Scientist: The target is lysozyme: MKRQATRFVVVHCSATPASMDVDAETIRAWHKDKGWSDIGYHLVIKRDGTVQNGRDLMSVGAHVRGHNGDSVGVCLIGGVDDEFTPEDNFTEAQKNALRTVLAGLLARFPGSELRGHRDFPDVHKACPSFDVRAWYFNR

The starting minibinder is: QLTKEEMLEELKKSGITEEMMEEVIKILNKKQGFDVSFEEAPKAFRKFAKKLKKEGIKVSKKTLMELITYLIHFFHNQ

The predicted pose of the binder on its target:
Amino acid sequence: MKRQATRFVVVHCSATPASMDVDAETIRAWHKDKGWSDIGYHLVIKRDGTVQNGRDLMSVGAHVRGHNGDSVGVCLIGGVDDEFTPEDNFTEAQKNALRTVLAGLLARFPGSELRGHRDFPDVHKACPSFDVRAWYFNR
Amino acid sequence: QLTKEEMLEELKKSGITEEMMEEVIKILNKKQGFDVSFEEAPKAFRKFAKKLKKEGIKVSKKTLMELITYLIHFFHNQ
């Protein structure tokens, strides 16, 4: 199913410890195991900064309840410590890649709004474990 | 369709005890902000155990971190 509009660009984390080796194919398998047809995110950024494709960019995602039909989801690998407490543990390579990815997405979808997952009013989680808008706009 | 008791027995044979499940659910709810009930959890644990068995990996304390992450994504509400 294709999106009718793109109003949000949403940053997520995988909620994995820094030591855990995870990529888009790992997450795709996890999401398929629970009955989803594909990975819920559109882009995944590995700890080395490599950007991987998730679900087709123009498809409806599965990453933010109530907004899957009008948003693009970008997932950073990481975001918790070894005790599963939220932690901004993303690498410099990931943050650099994220800045490039976000600039491209915001240009491709004019008028769209950058958000972290936690910036939605009904979300009570720390995902993606840092303030994305402050980080992006305050250089 | 397996009953809850049958699922719990199967999980115990795979090395996933009720005590282990209680601790993992506590982490999901307290650390990651989920609202997972003990009633719904055995199904997800069973899928994880089957995946490890298919890969020839024995369930252990060492695999608990992987289990927690798997469940975070299993219970991720879209």
């Amino acid at each position: 199913m294709k999106r009718q509009a793109t109003r949000f660009v949403v940053v997520h984390c995988s909620a994995t410890p820094a030591s855990m080796d995870v990529d888009a194919e790992t997450i795709r398998a996890w999401h398929k195991d629970k009955g989803w047809s594909d990975i819920g995110y559109h882009l995944v950024i590995k700890r080395d900064g490599t950007v991987q494709n998730g679900r087709d960019l123009m498809s409806v995602g599965a990453h933010v309840r109530g907004h899957n039909g009008d948003s693009v989801g970008v997932c950073l690998i990481g975001g918790v410590d070894d005790e599963f407490t939220p932690e901004d543990n993303f690498t410099e390579a990931q943050k650099n890649a994220l800045r490039t990815v976000l600039a491209g997405l915001l240009a491709r979808f004019p008028g769209s709004e950058l958000r972290g997952h936690r910036d939605f009013p009904d979300v009570h989680k720390a995902c993606p474990s840092f303030d994305v808008r402050a980080w992006y706009f305050n250089r | 369709q397996l009953t809850k008791e049958e699922m719990l027995e199967e999980l115990k044979k795979s090395g996933i005890t009720e005590e282990m499940m209680e601790e993992v659910i506590k982490i999901l709810n307290k650390k990651q902000g989920f609202d997972v009930s003990f009633e719904e959890a055995p199904k997800a644990f069973r899928k994880f155990a089957k995946k490890l068995k298919k890969e020839g990996i024995k369930v252990s304390k060492k695999t608990l971190m992987e289990l927690i992450t798997y469940l975070i994504h299993f219970f991720h509400n879209q």

Nothing here is measured; all structures and effects on binding are a model's predictions.

Is lysine in place of the binder's Met65 an improvement?

Colleague: No, it's predicted to be a large step backward. Met65, in helix 4, rests against target Pro17, Asp82 and Phe84. With lysine, no reliable pose emerges, perhaps because a positive charge sits poorly beside those two rings.

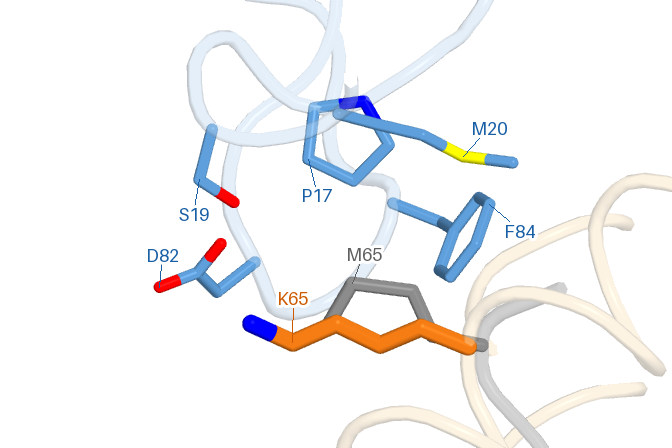
Lysine (orange) in place of Met65 (gray), with target Pro17, Asp82 and Phe84 in blue. The close-ups each come from a single predicted structure, whose polar contacts are dashed; the description keeps to bonds found in a majority of the models.

Scientist: What does asparagine in place of Asp35 do to binding?

Colleague: It weakens predicted binding. This loop aspartate has no persistent target contact, yet the variant cannot be placed with confidence. The contacts don't explain why.

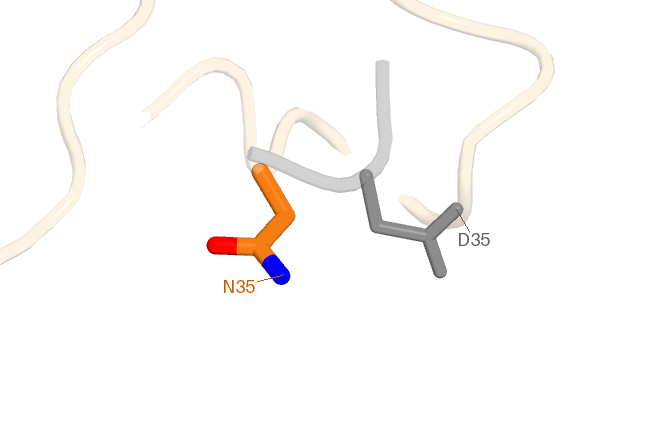
Asparagine in place of Asp35, with no target residue close enough to draw.

Scientist: Tell me what glutamine in place of His73 does to affinity.

Colleague: It lowers predicted affinity sharply. His73, in helix 4, nestles against target Ser14, Trp30 and His31, hydrogen-bonding to His31 and the Ser14 backbone, while its own backbone bonds to Lys34. Glutamine yields no convincing pose, suggesting that polarity alone cannot replace the ring.

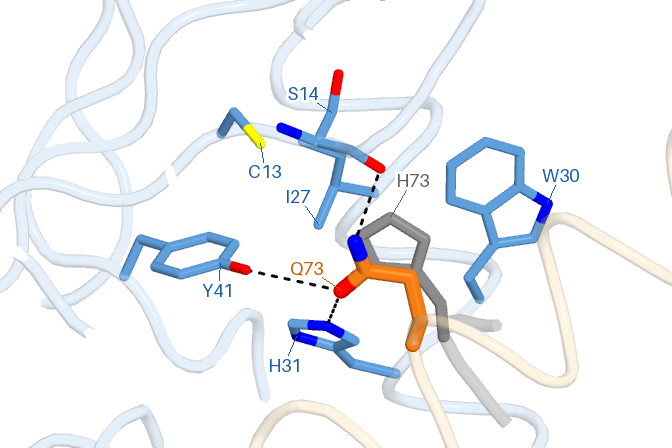
Glutamine in place of His73, near target Ser14, Trp30 and His31.

Scientist: Does tryptophan in place of His73 make the binder less effective?

Colleague: Yes, far less in the model, again without a dependable pose. Tryptophan offers a ring, but probably cannot match histidine's size and hydrogen-bond geometry.

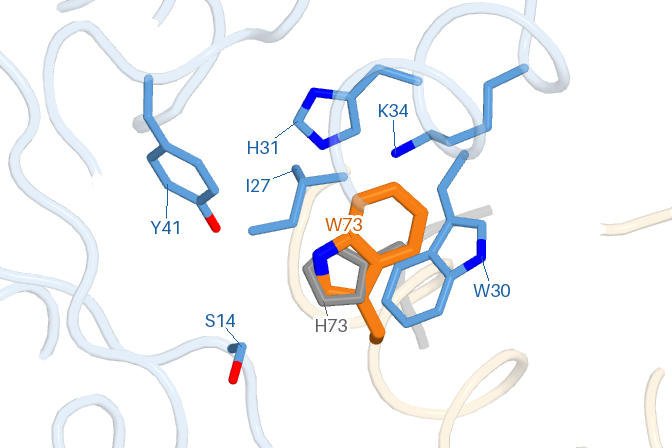
Tryptophan in place of His73, near target Trp30, His31 and Lys34.

Scientist: Would one anticipate weaker binding with leucine in place of Lys31?

Colleague: Yes, weaker binding is expected. Lys31, in helix 2, hydrogen-bonds to target Thr85. Leucine's side chain cannot, which may be why it finds no lasting contact and the binder shifts.

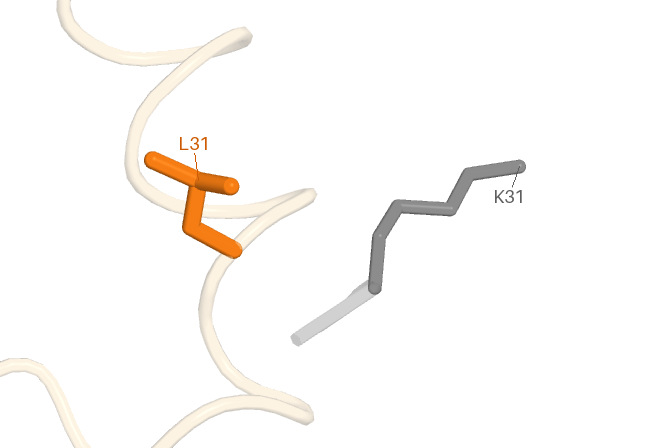
Leucine in place of Lys31, with the old binder laid onto the new pose.

Scientist: Are aspartates in place of both His76 and Asn77 an improvement?

Colleague: Yes, a predicted improvement, and this becomes the baseline. In the binder's tail, His76 leans on target His63 and Asn77 only grazes Arg65. Asp76 gives up the His63 contact but keeps a backbone hydrogen bond to target Lys34. Both aspartates form salt bridges with target Lys125, and Asp77 adds a salt bridge and backbone hydrogen bond to Arg65. Elsewhere, binder Leu2 bonds to target Trp30, and binder Phe38 reaches target Cys13 and Val80. Charge pairing plausibly helps, though neither mutation can be credited alone.

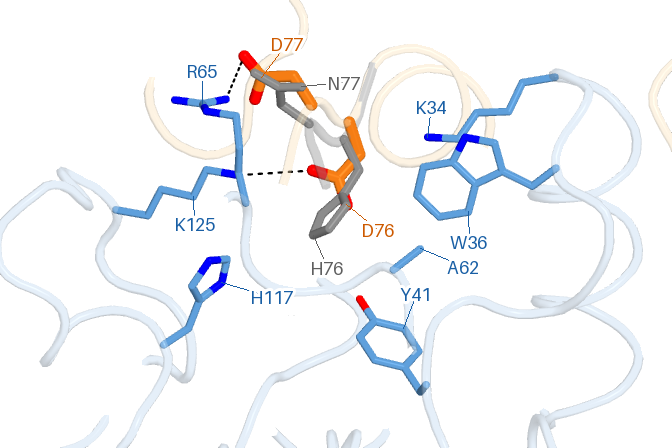
Aspartates in place of His76 and Asn77, near target Lys34, Arg65 and Lys125.

Scientist: What does phenylalanine in place of Gln78 do?

Colleague: It weakens computed binding. The terminal glutamine lies against target Trp36 and Ala62 through Arg65, with hydrogen bonds involving His63, Arg65, Asn68 and His117. Phenylalanine retains only the Trp36 and His63 packing and the Arg65 backbone bond. Binder Leu2, Ile72 and Asp77 also lose contacts. This site seems to need the polar amide.

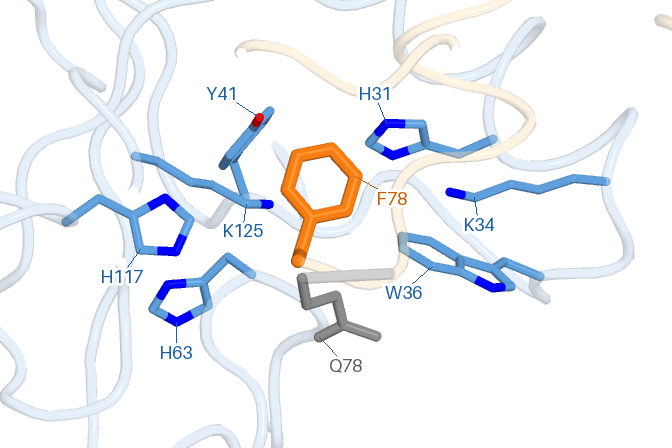
Phenylalanine in place of Gln78, near target Trp36, His63 and His117.

Scientist: Tell me what glutamine in place of Met65 does to affinity.

Colleague: It raises predicted affinity and joins the baseline. Glutamine keeps methionine's packing against target Pro17 and Phe84, and turns the Asp82 contact into a hydrogen bond to its backbone. A neutral amide apparently suits this partly polar spot, where lysine's charge does not.

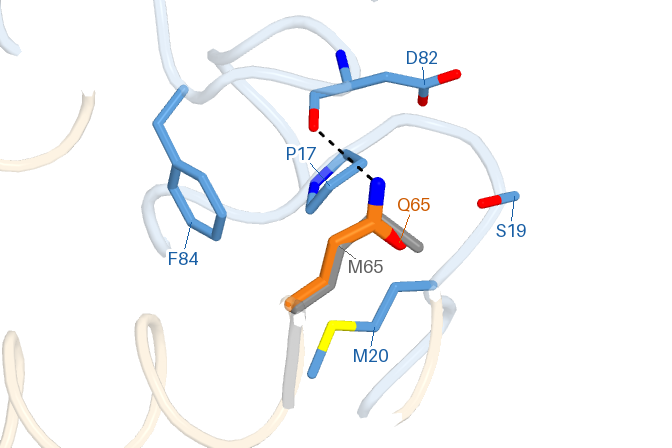
Glutamine in place of Met65, near target Pro17, Asp82 and Phe84.

Scientist: Does aspartate in place of Glu66 make the binder less effective?

Colleague: Yes, less effective as modelled. Glu66, in helix 4, rests on target Met20, which aspartate scarcely reaches, presumably because it is one carbon shorter. Binder Ile72 and His73 also lose packing against target Ala15 and His31, respectively.

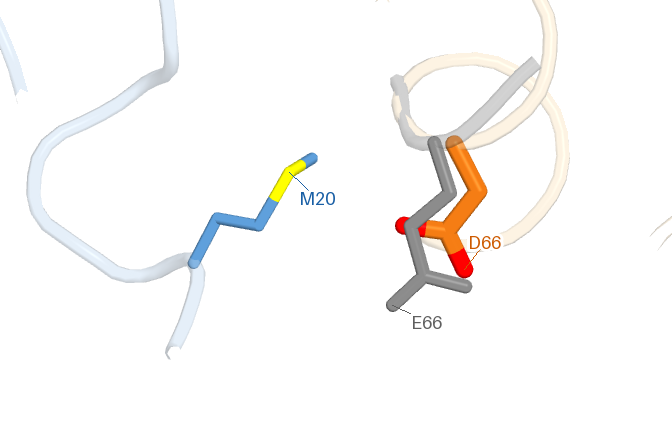
Aspartate in place of Glu66, near target Met20.

Scientist: Would one anticipate weaker binding with arginine in place of Ile68?

Colleague: Yes, much weaker binding is expected. Ile68, in helix 4, presses against target Phe84, while arginine leaves the pose uncertain. A long, charged side chain probably fits badly against that nonpolar surface.

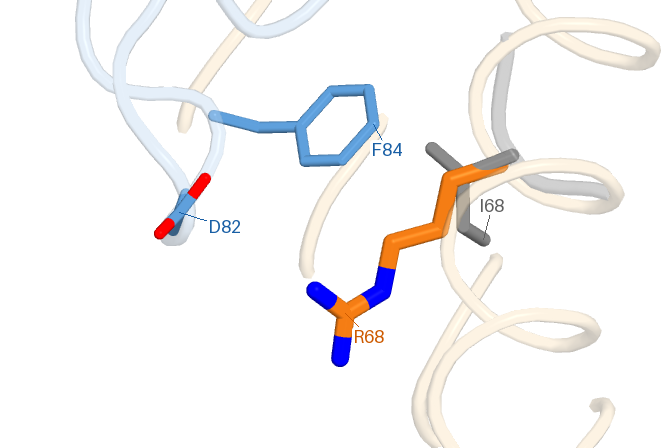
Arginine in place of Ile68, near target Asp82 and Phe84.

Scientist: Is methionine in place of Ile68 an improvement?

Colleague: No, it's a predicted step backward. Methionine still touches target Phe84, and binder Glu39 gains contact with target His124, so the contacts leave this unexplained. Isoleucine's stiffer, branched shape may matter.

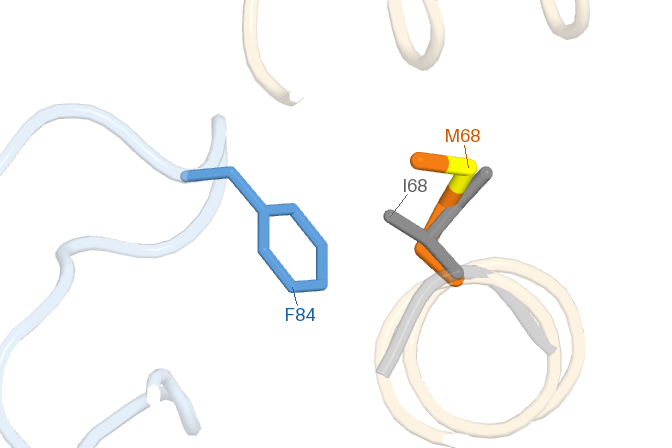
Methionine in place of Ile68, near target Phe84.

Scientist: What does tyrosine in place of Thr69 do?

Colleague: It greatly weakens modelled binding. Thr69, in helix 4, fits against target Thr16, Met20 and Trp30. Tyrosine trades Trp30 for Pro17 and Phe84, while binder Phe38 loses target Cys13, Val80 and Pro86. The extra bulk likely disturbs the fit.

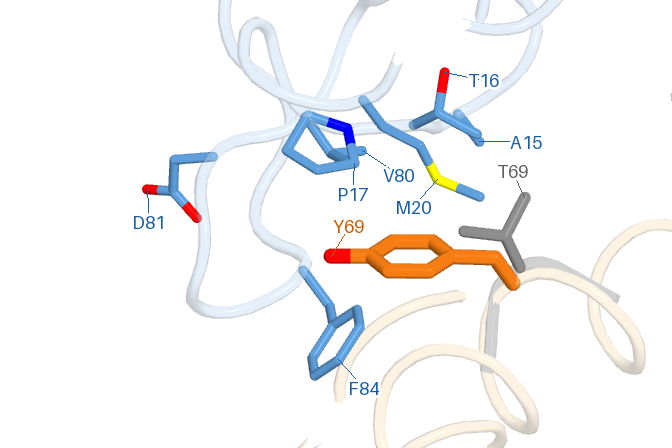
Tyrosine in place of Thr69, near target Thr16, Pro17, Met20 and Phe84.

Scientist: Tell me what leucine in place of Thr69, with asparagine in place of His73, does to affinity.

Colleague: Together they lower predicted affinity steeply. Leucine exchanges target Met20 for Phe84. Asparagine keeps target Trp30 and Lys34 but loses Ser14 and His31. Binder Gln65, Ile72 and Phe74 also shed contacts, although Phe38 reaches target Lys125. The damage fits the other His73 variants, but either mutation could contribute.

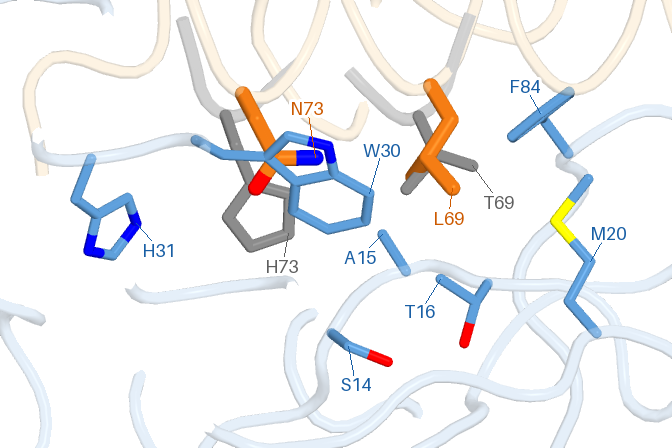
Leucine and asparagine in place of Thr69 and His73, near target Ser14, Met20, Trp30 and His31.

Scientist: Does methionine in place of Phe38 make the binder less effective?

Colleague: No, it's predicted to be more effective, and it enters the baseline. Phe38, in a loop, touches target Cys13, Ala15, Val80, Pro86, Ala126 and Cys127; methionine holds no consistent contact. The binder shifts: its Ile27 and Lys31 meet target Phe84, and Lys31 bonds to Thr85, while binder Glu39, Ala41 and Pro42 lose contacts. The benefit may come from letting helix 2 settle against the target.

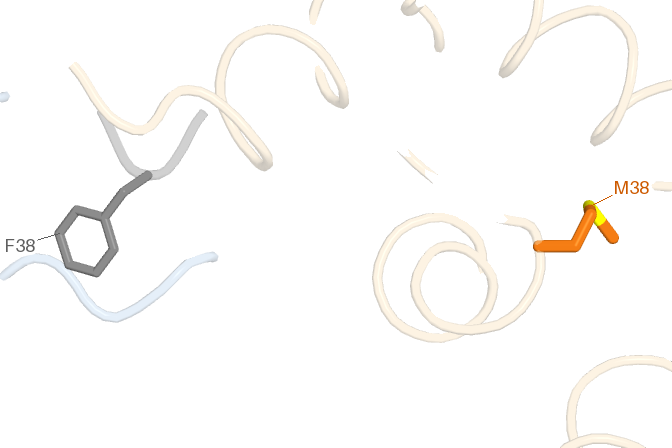
Methionine in place of Phe38, with the old binder laid onto the new pose.

Scientist: Would one anticipate weaker binding with tyrosine in place of Phe45?

Colleague: Yes, weaker binding is expected. Phe45, in helix 3, has no regular target partner, whereas tyrosine meets target Glu83 and Phe84. The pose moves, bringing binder Met38 and Ala41 into contact but pulling Ile27 and Lys31 off target Phe84 and Thr85. Losing those helix 2 contacts seems to outweigh the gains.

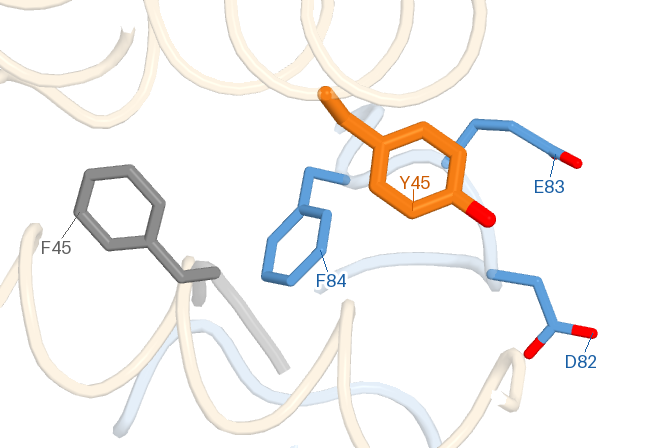
Tyrosine in place of Phe45, near target Glu83 and Phe84, with the old binder laid onto the new pose.

Scientist: Is asparagine in place of Asp35, with phenylalanine in place of Leu67, an improvement?

Colleague: No, the model makes it a step backward. Neither the loop position nor the helix 4 position steadily touches the target, before or after, but binder Lys47 loses its hydrogen bond to the target's Asp33 backbone. Asn35 alone is unfavorable in the starting design; Phe67's share is unknown.

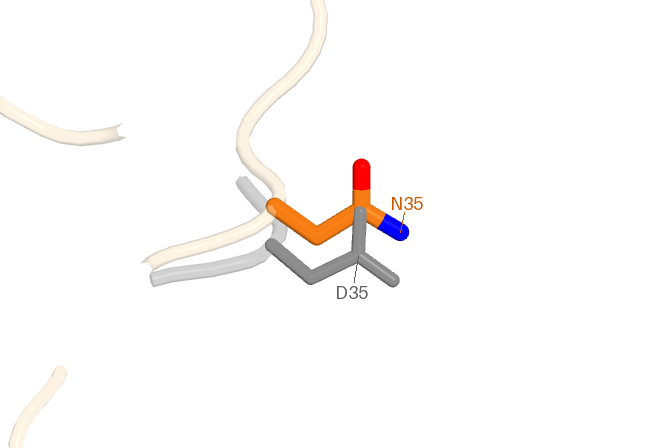
Asparagine in place of Asp35, with no target residue near enough to show.

Scientist: Which design is best overall?

Colleague: The one carrying Met38, Gln65, Asp76 and Asp77. It has a confidently modelled interface and is predicted to bind far better than the start: QLTKEEMLEELKKSGITEEMMEEVIKILNKKQGFDVSMEEAPKAFRKFAKKLKKEGIKVSKKTLQELITYLIHFFDDQ

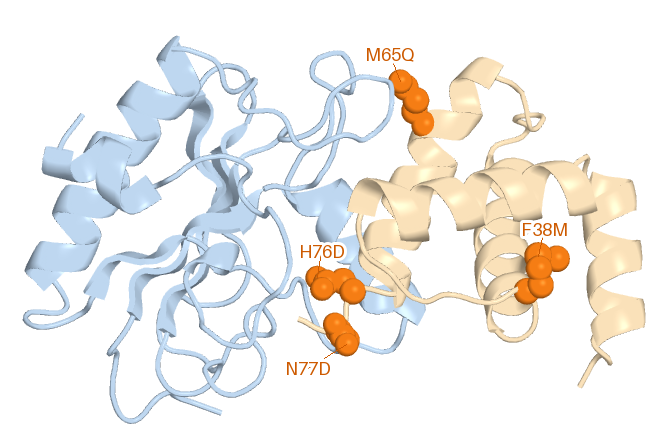
The final complex, with the target pale blue, the binder pale orange and the mutated side chains as orange spheres.

Scientist: So what does this target want from a binder?

Colleague: The predictions favor a closely fitted helix 4: histidine at 73 against target Ser14, Trp30 and His31, small Thr69 and aromatic Tyr70 beside Trp30, and branched Ile68 and Ile72 on Phe84. Neutral Gln65 bonds to target Asp82, and Glu66 has the length to reach target Met20.

In the tail, they favor the aspartate pair at 76 and 77 near target Lys125 and Arg65, followed by hydrogen-bonding Gln78. In helix 2, they favor nonpolar Ile27 on target Phe84 and Lys31 bonding to Thr85, with methionine at 38 apparently permitting that pose.

They disfavor replacing the binder's His73, positive charge at 65 or 68, bulk at 69, phenylalanine at 78, tyrosine at 45 and asparagine at 35. Added contacts alone are no guarantee of better predicted binding.